# Nanobody replacements against an EthD domain-containing protein

A tyrosine grouped with a phenylalanine and several methionines was the landmark of this site on the target, an EthD domain-containing protein. The starting nanobody laid its CDR3 against that cluster, its CDR1 along the target's last strand, and its CDR2 beside a helix and loop near the N-terminus.

Target sequence: MPLKLWISREEEAEIPNFKNHEEARKYFKERYGDAFQLSEPFKVDGEQVYSYMYIVDKEKFNEMQKYMEKHNTRLINAGDPETQGFMESYQSILIFEDGRLSITH

Starting nanobody: QVQLQESGGGLVQAGGSLRLSCTYSGQIGSIFILGWFRQAPGKERETVATIGKSRGGTQYADAVKGRFTISRDNAKDTVYLEMNSLKPEDTAVYYCASLTPLSPFALEWNWGQGTQVTVSS

This is the structural model for those sequences.
């Protein structure tokens, strides 16, 4: 199974502006399918925000989920050698209610 | 982790101006949003302004709109807060912060140590 690549800074620059969260969600879902998943909605300073994952390494991502279950944690301890590669297995995409987005690189 | 260091605070008279600077380092590719926050004595910390790290716009608290400007210089890994028409009620410790993921299921604000801004009447 081929590994996917993170959305590059050049690709991010070509992403259109969105009117709201739903328009942005549809854009990513159409392009990335099942690799694009909602992790959790949050409130940031009273504003509704949606955190998404673009999963690029499914095997490593599954290892991360097993680690979290085994250790009863939702956190990744970067100092733990067992977690090597976990944060690289997905790319975080944050989408606001008004359609603004932020993508980790 | 992301480390943040503020500078530029001080004592200024009402109507004056200050420019705060914050350098960030570490895993800066993970930063979603940079922001300035403030905490006056006896009050909760409050958002002053935020800016998207790579794209996305700025946001301001109503109390500072038109007087404060947040900006970034990604080449210098620095975010700024230009504060004009300062009022005594702007007196607070100002914090630089970054919003980053801890995991797919948790986000965290990383905070600088803060810089005091005191506006005298």
């Amino acid at each position: 199974m081929p590994l996917k690549l993170w959305i590059s800074r050049e690709e991010e620059a070509e992403i259109p502006n969105f009117k709201n969260h739903e328009e942005a969600r549809k854009y990513f879902k159409e392009r990335y399918g099942d690799a694009f998943q909602l992790s959790e909605p949050f409130k940031v300073d009273g504003e509704q925000v949606y955190s998404y994952m673009y999963i690029v390494d499914k095997e490593k991502f599954n290892e991360m989920q097993k680690y979290m279950e085994k250790h009863n944690t939702r956190l990744i301890n970067a100092g733990d050698p067992e977690t090597q590669g976990f944060m690289e297995s997905y790319q975080s995409i944050l989408i606001f209610e008004d359609g603004r987005l932020s993508i980790t690189h | 982790q992301v480390q943040l260091q503020e500078s530029g605070g001080g004592l200024v008279q009402a109507g004056g101006s200050l420019r705060l600077s914050c350098t960030y380092s570490g895993q800066i590719g993970s930063i979603f949003i940079l922001g300035w926050f403030r905490q006056a004595p006896g009050k909760e910390r409050e958002t002053v302004a935020t800016i998207g790290k790579s794209r996305g716009g700025t946001q301001y608290a109503d109390a500072v709109k038109g007087r404060f400007t947040i900006s970034r210089d990604n080449a210098k890994d620095t975010v700024y807060l230009e504060m004009n028409s300062l009022k005594p009620e702007d007196t607070a410790v100002y914090y630089c912060a970054s919003l980053t993921p801890l995991s797919p299921f948790a986000l965290e604000w990383n905070w600088g140590q803060g810089t005091q801004v005191t506006v005298s009447s």

Nothing was measured at the bench: every structure and outcome here was computed. Residues are numbered sequentially along each chain, not by an antibody scheme. Each round was built on, and compared with, the best design so far, called the reference.

1. F32L/F105L exchanged two binder rings for leucines. Phe32 in CDR1 had lain across the target's Ser92, Leu94, Ser102 and Thr104, and Phe105 in CDR3 against its Ser39, Met68 and Arg74. Predicted binding was greatly improved, and the pair became the reference. Leu32 kept the old contacts and added target Ile103, while Leu105 settled on Arg74 and hydrogen-bonded to it through its own backbone. Binder Leu102 also paired backbones with target Ile76. Smaller side chains may have let the loops seat better, though neither replacement could be credited alone.

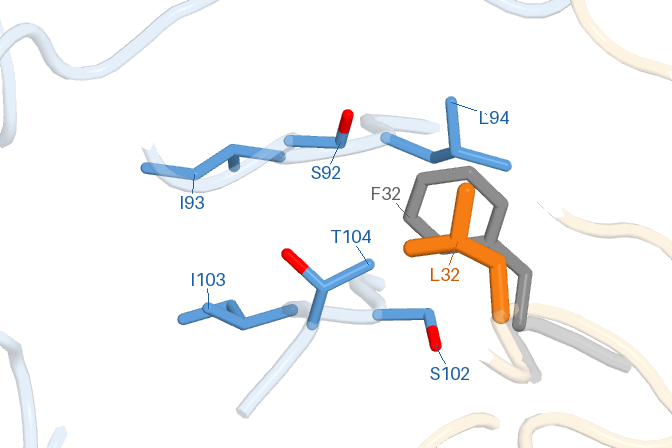
F32L beside target Leu94, Ser102 and Ile103, with the old side chain gray, the new one orange and target residues blue. These views use one predicted model apiece and draw its polar contacts as dashes; some don't hold up in repeat predictions, and the text doesn't count them.

2. R55Y replaced a CDR2 arginine that hydrogen-bonded to the target's Asn17 and to the backbone of Glu12, Ile15 and Pro16. Computed binding went down. The tyrosine merely grazed target Leu101. A guanidinium group can donate hydrogen bonds to several carbonyls at once, which a phenol probably could not imitate in this loop.

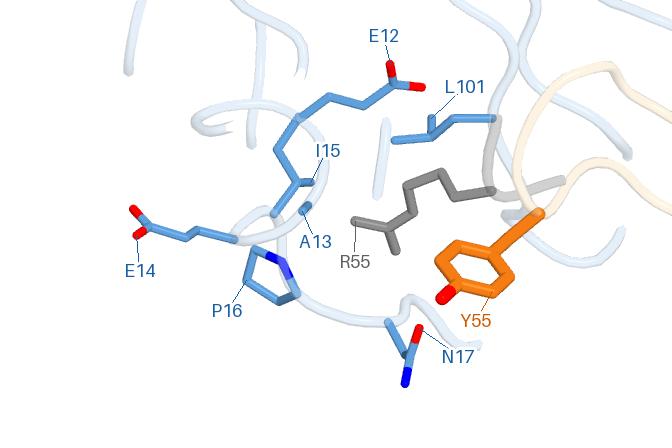
R55Y with the target's Glu12 to Asn17 stretch and Leu101.

3. P104I altered the CDR3 proline nestled among target Met53, Phe61, Met64, Met68 and Tyr90. Predicted binding was sharply reduced. Isoleucine touched the same residues and kept the backbone hydrogen bond to target Ser39, so the contacts did not explain the loss. Proline's compact ring may have fitted better or held the loop in shape.

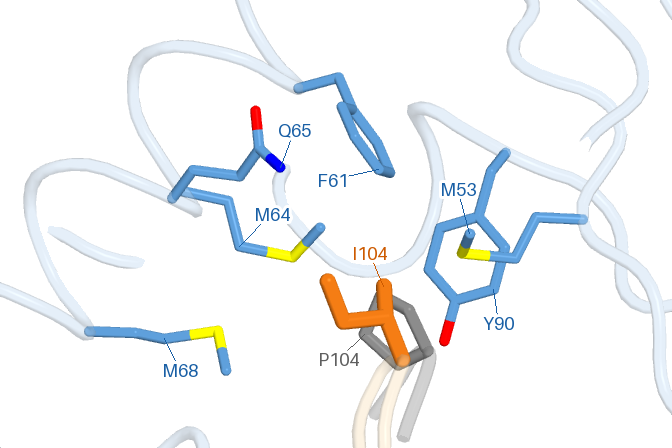
P104I among target Met53, Phe61, Met64, Met68 and Tyr90.

4. G57Y put a ring on a CDR2 glycine whose backbone hydrogen-bonded to target Arg100. Predicted binding was essentially unchanged, and the reference stood. Tyr57 leaned on target Phe96 and Arg100, and binder Gly56 took over the hydrogen bond, but binder Arg55 lost its packing against Glu12 and Ile15. Gains and losses may have cancelled.

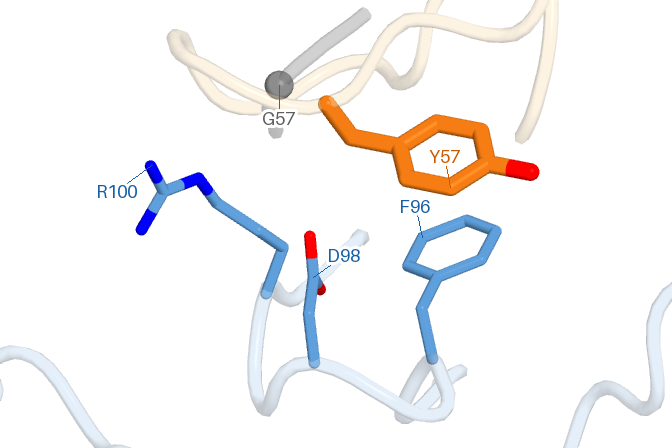
G57Y near target Phe96, Asp98 and Arg100.

5. I31N made a CDR1 position polar where isoleucine had only brushed target Ser102. Computed binding stayed about level, so the replacement was dropped. Asn31 found no lasting partner, suggesting that this side chain lay outside the working interface.

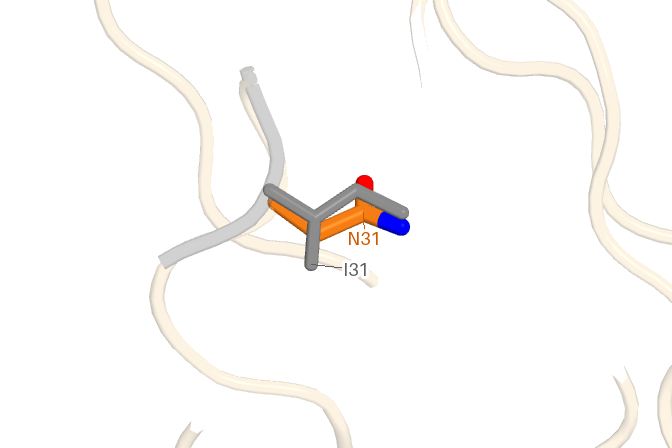
I31N, with no target residue near enough to draw.

6. L107I moved the branch point of a CDR3 side chain resting on target Phe42. Computed binding went up, and Ile107 joined the reference. It still rested on Phe42; elsewhere, binder Gln59 gained packing against target Arg100 and binder Ile33 left target Leu94. Those shifts offered no clear explanation, although a beta-branched residue may have suited the local backbone better.

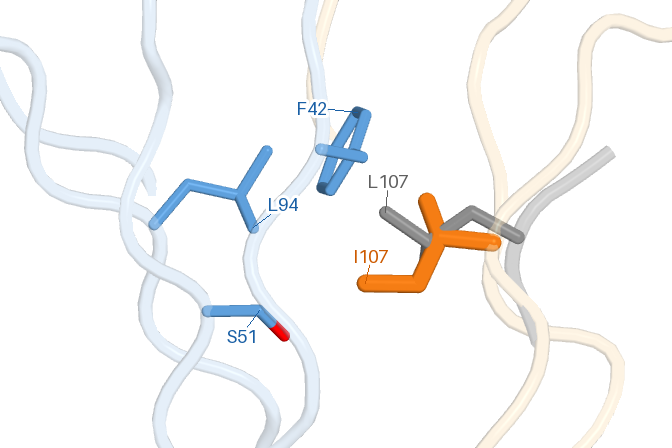
L107I with target Phe42, Ser51 and Leu94.

7. P101A removed a CDR3 ring that sat against target Met87 and Thr104. Predicted binding hardly moved, and proline was retained. Alanine only skimmed those residues and Ser92. The backbone bond from binder Leu102 to target Ile76 disappeared, while binder Ser54 gained a hydrogen bond to target Arg9. This proline seemed more dispensable than Pro104.

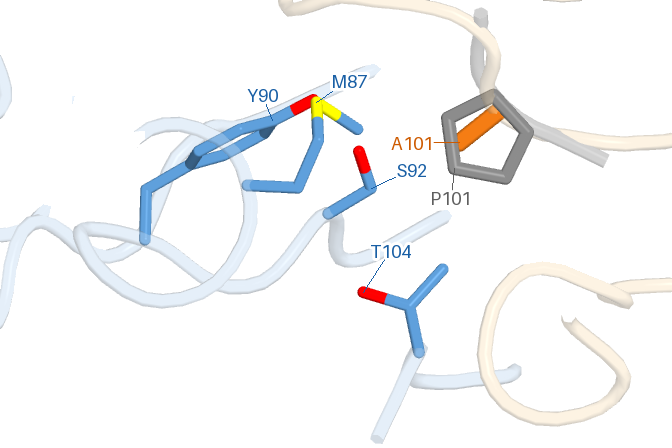
P101A near target Met87, Ser92 and Thr104.

8. Q59D introduced an acid in CDR2, where glutamine had lain against target Arg100. The result was no real change in computed binding, and the reference stayed. Asp59 formed a salt bridge with Arg100 but also approached the target's Glu47, so repulsion plausibly offset the attraction.

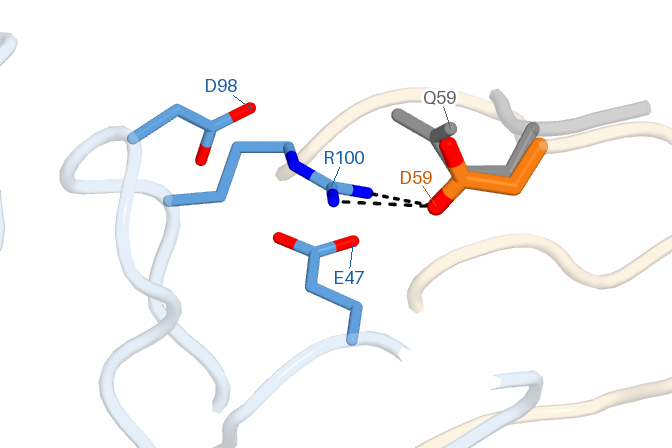
Q59D with target Glu47, Asp98 and Arg100.

9. L102A/P104E shortened the binder leucine touching target Leu75 and put a charge in place of the proline in the methionine-rich cluster. Together they were predicted to weaken binding. Ala102 kept its backbone bond to target Ile76 but lost Leu75. Glu104 hydrogen-bonded to target Gln65 while giving up Met53 and Tyr90. Lost nonpolar packing and a looser loop were likely costs, though the two replacements could not be separated.

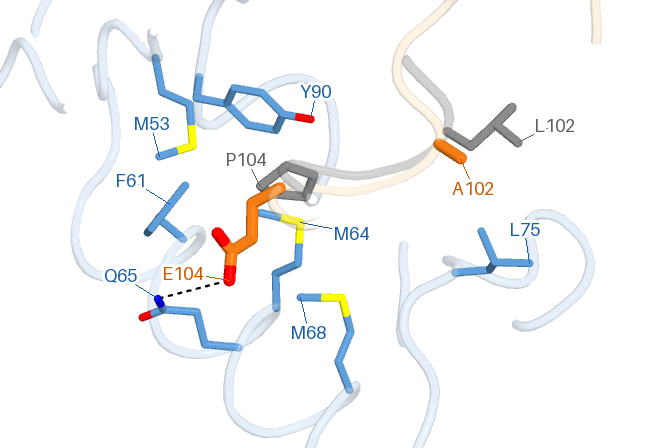
L102A/P104E among target Met53, Gln65, Leu75 and Tyr90.

10. G52L added a side chain at a CDR2 position that had made no consistent contact. Predicted binding was improved, and this became the reference. Leu52 reached target Phe96 and Arg100, binder Ile33 picked up target Val44, and binder Ser54 hydrogen-bonded to the backbone of target Ile103. Leucine probably filled vacant space; unlike Tyr57, it reached this patch without disturbing the binder's Arg55.

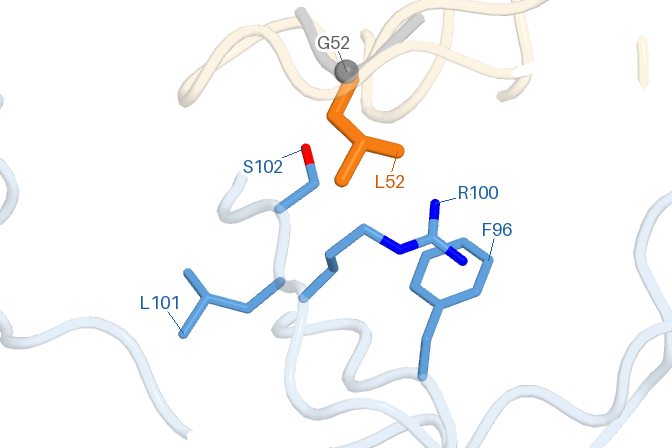
G52L beside target Phe96, Arg100, Leu101 and Ser102.

11. A106S added a hydroxyl to a CDR3 alanine in glancing contact with target Arg74 and Leu75. Computed binding held about steady, and alanine stayed. Serine touched the same pair just as lightly, its hydroxyl apparently finding nothing to engage.

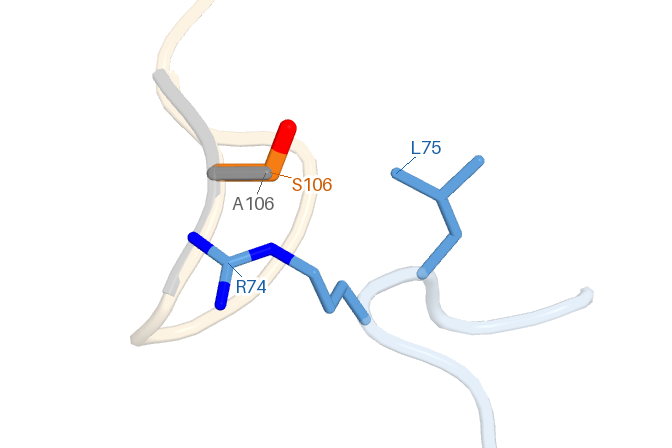
A106S near target Arg74 and Leu75.

12. K53H replaced a CDR2 lysine whose positive charge lay near the target's Arg9. This left predicted binding much the same and was not kept. His53 escaped the charge pairing and just brushed target Ser102, so any repulsion had presumably been mild.

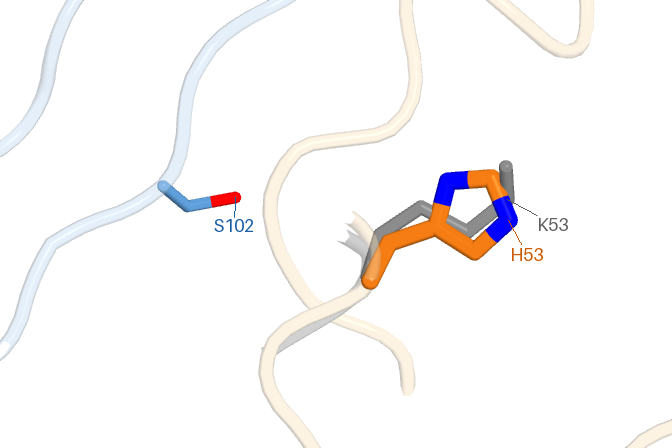
K53H beside target Ser102.

13. K53M/P101L made that same lysine a methionine and enlarged the CDR3 residue touching target Met87 and Thr104. Predicted binding was reduced. The new methionine only grazed target Ser102, while the leucine extended to target Tyr90 and Ser92. Meanwhile binder Leu32, Ser103 and Pro104 lost their respective contacts with target Ser92, Met68 and Met53. Crowding by the leucine would fit the earlier tolerance of alanine, but it was never tested alone.

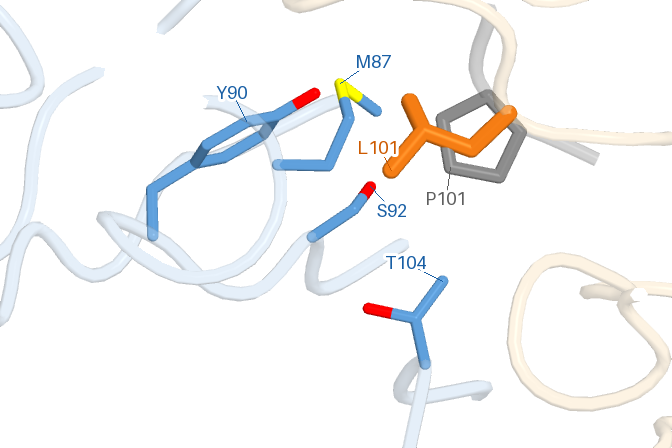
P101L among target Met87, Tyr90, Ser92 and Thr104.

14. L105V trimmed the CDR3 leucine that by then touched both Met68 and Arg74 of the target. Computed binding was about the same, so leucine remained. Valine lost Met68 but kept the packing and backbone hydrogen bond with Arg74, which suggested that reaching Met68 from here mattered little.

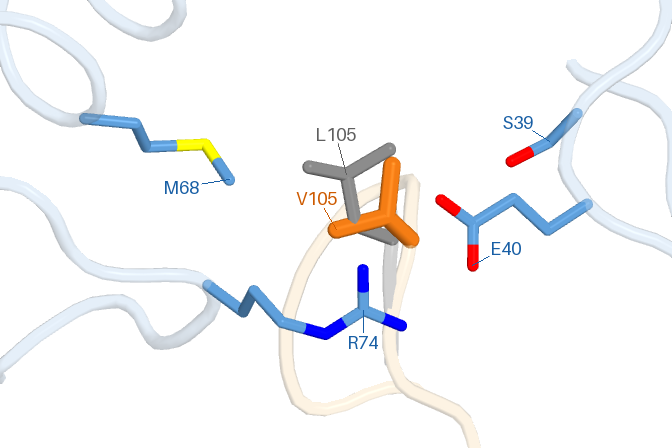
L105V with target Ser39, Met68 and Arg74.

15. L105F/I107P restored the binder's phenylalanine beside target Met68 and Arg74, and put proline in place of the isoleucine on target Phe42. Computed binding went down steeply. Both positions kept their partners, yet binder Ser103 lost target Met68 and Leu75, and binder Ile33 lost target Phe96. The bulkier ring, proline's backbone restriction, or both may have shifted CDR3.

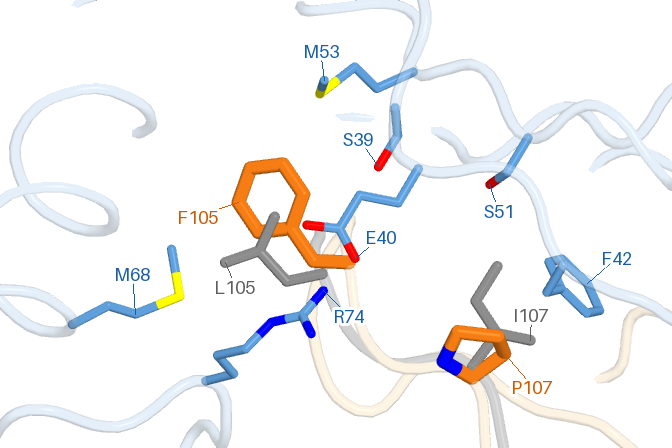
L105F/I107P near target Phe42, Met68 and Arg74.

16. L32F/R55G returned phenylalanine to the CDR1 position on the target's strands and removed the arginine that gripped the target between Glu12 and Asn17. The pair was predicted to weaken binding. Phe32 did not pack against target Ile103, Gly55 had no stable contact, and binder Ser54 lost its bond to Ile103. Losing the arginine's hydrogen bonds was a likely cause, as in round 2, though the phenylalanine may have contributed.

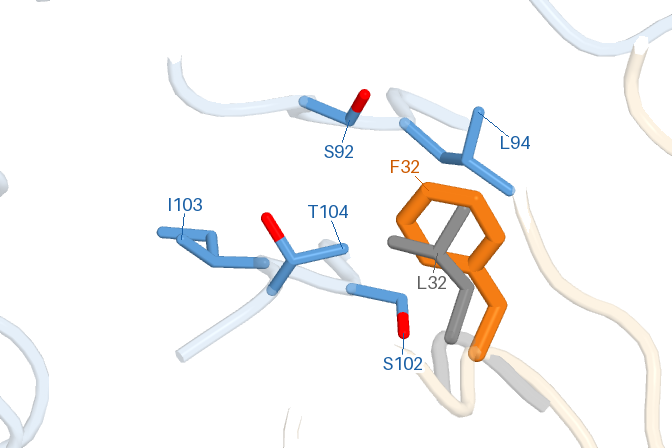
L32F with target Leu94, Ser102, Ile103 and Thr104.

The best design was the reference from round 10, carrying F32L/G52L/F105L/L107I. Its predicted binding was greatly improved over the start, and its interface was modelled with confidence.

Final nanobody: QVQLQESGGGLVQAGGSLRLSCTYSGQIGSILILGWFRQAPGKERETVATILKSRGGTQYADAVKGRFTISRDNAKDTVYLEMNSLKPEDTAVYYCASLTPLSPLAIEWNWGQGTQVTVSS

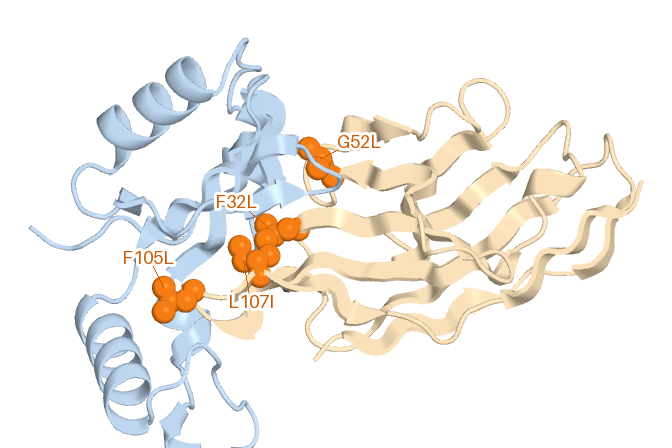
The final complex, with the target pale blue, the binder pale orange and the side chains changed from the start as orange spheres.

Overall, the predictions favored medium-sized aliphatic side chains on this target: binder Leu32 across Leu94 and Ile103, Leu52 against Phe96 and Arg100, Ile107 on Phe42, and leucine or valine at 105 beside Arg74. The gain at 32 and 105 was seen only jointly. They also favored keeping two original binder residues, Pro104 in the cluster around target Tyr90 and Arg55 bonded to the target's backbone at Glu12, Ile15 and Pro16.

Binder positions 31, 53, 57, 59, 101 and 106 tolerated the single replacements tried, without predicted benefit even from a new salt bridge. The changes to avoid were replacing Pro104 or Arg55 and, less certainly because they came in pairs, putting leucine at 101, proline at 107 or phenylalanine back at 32 or 105.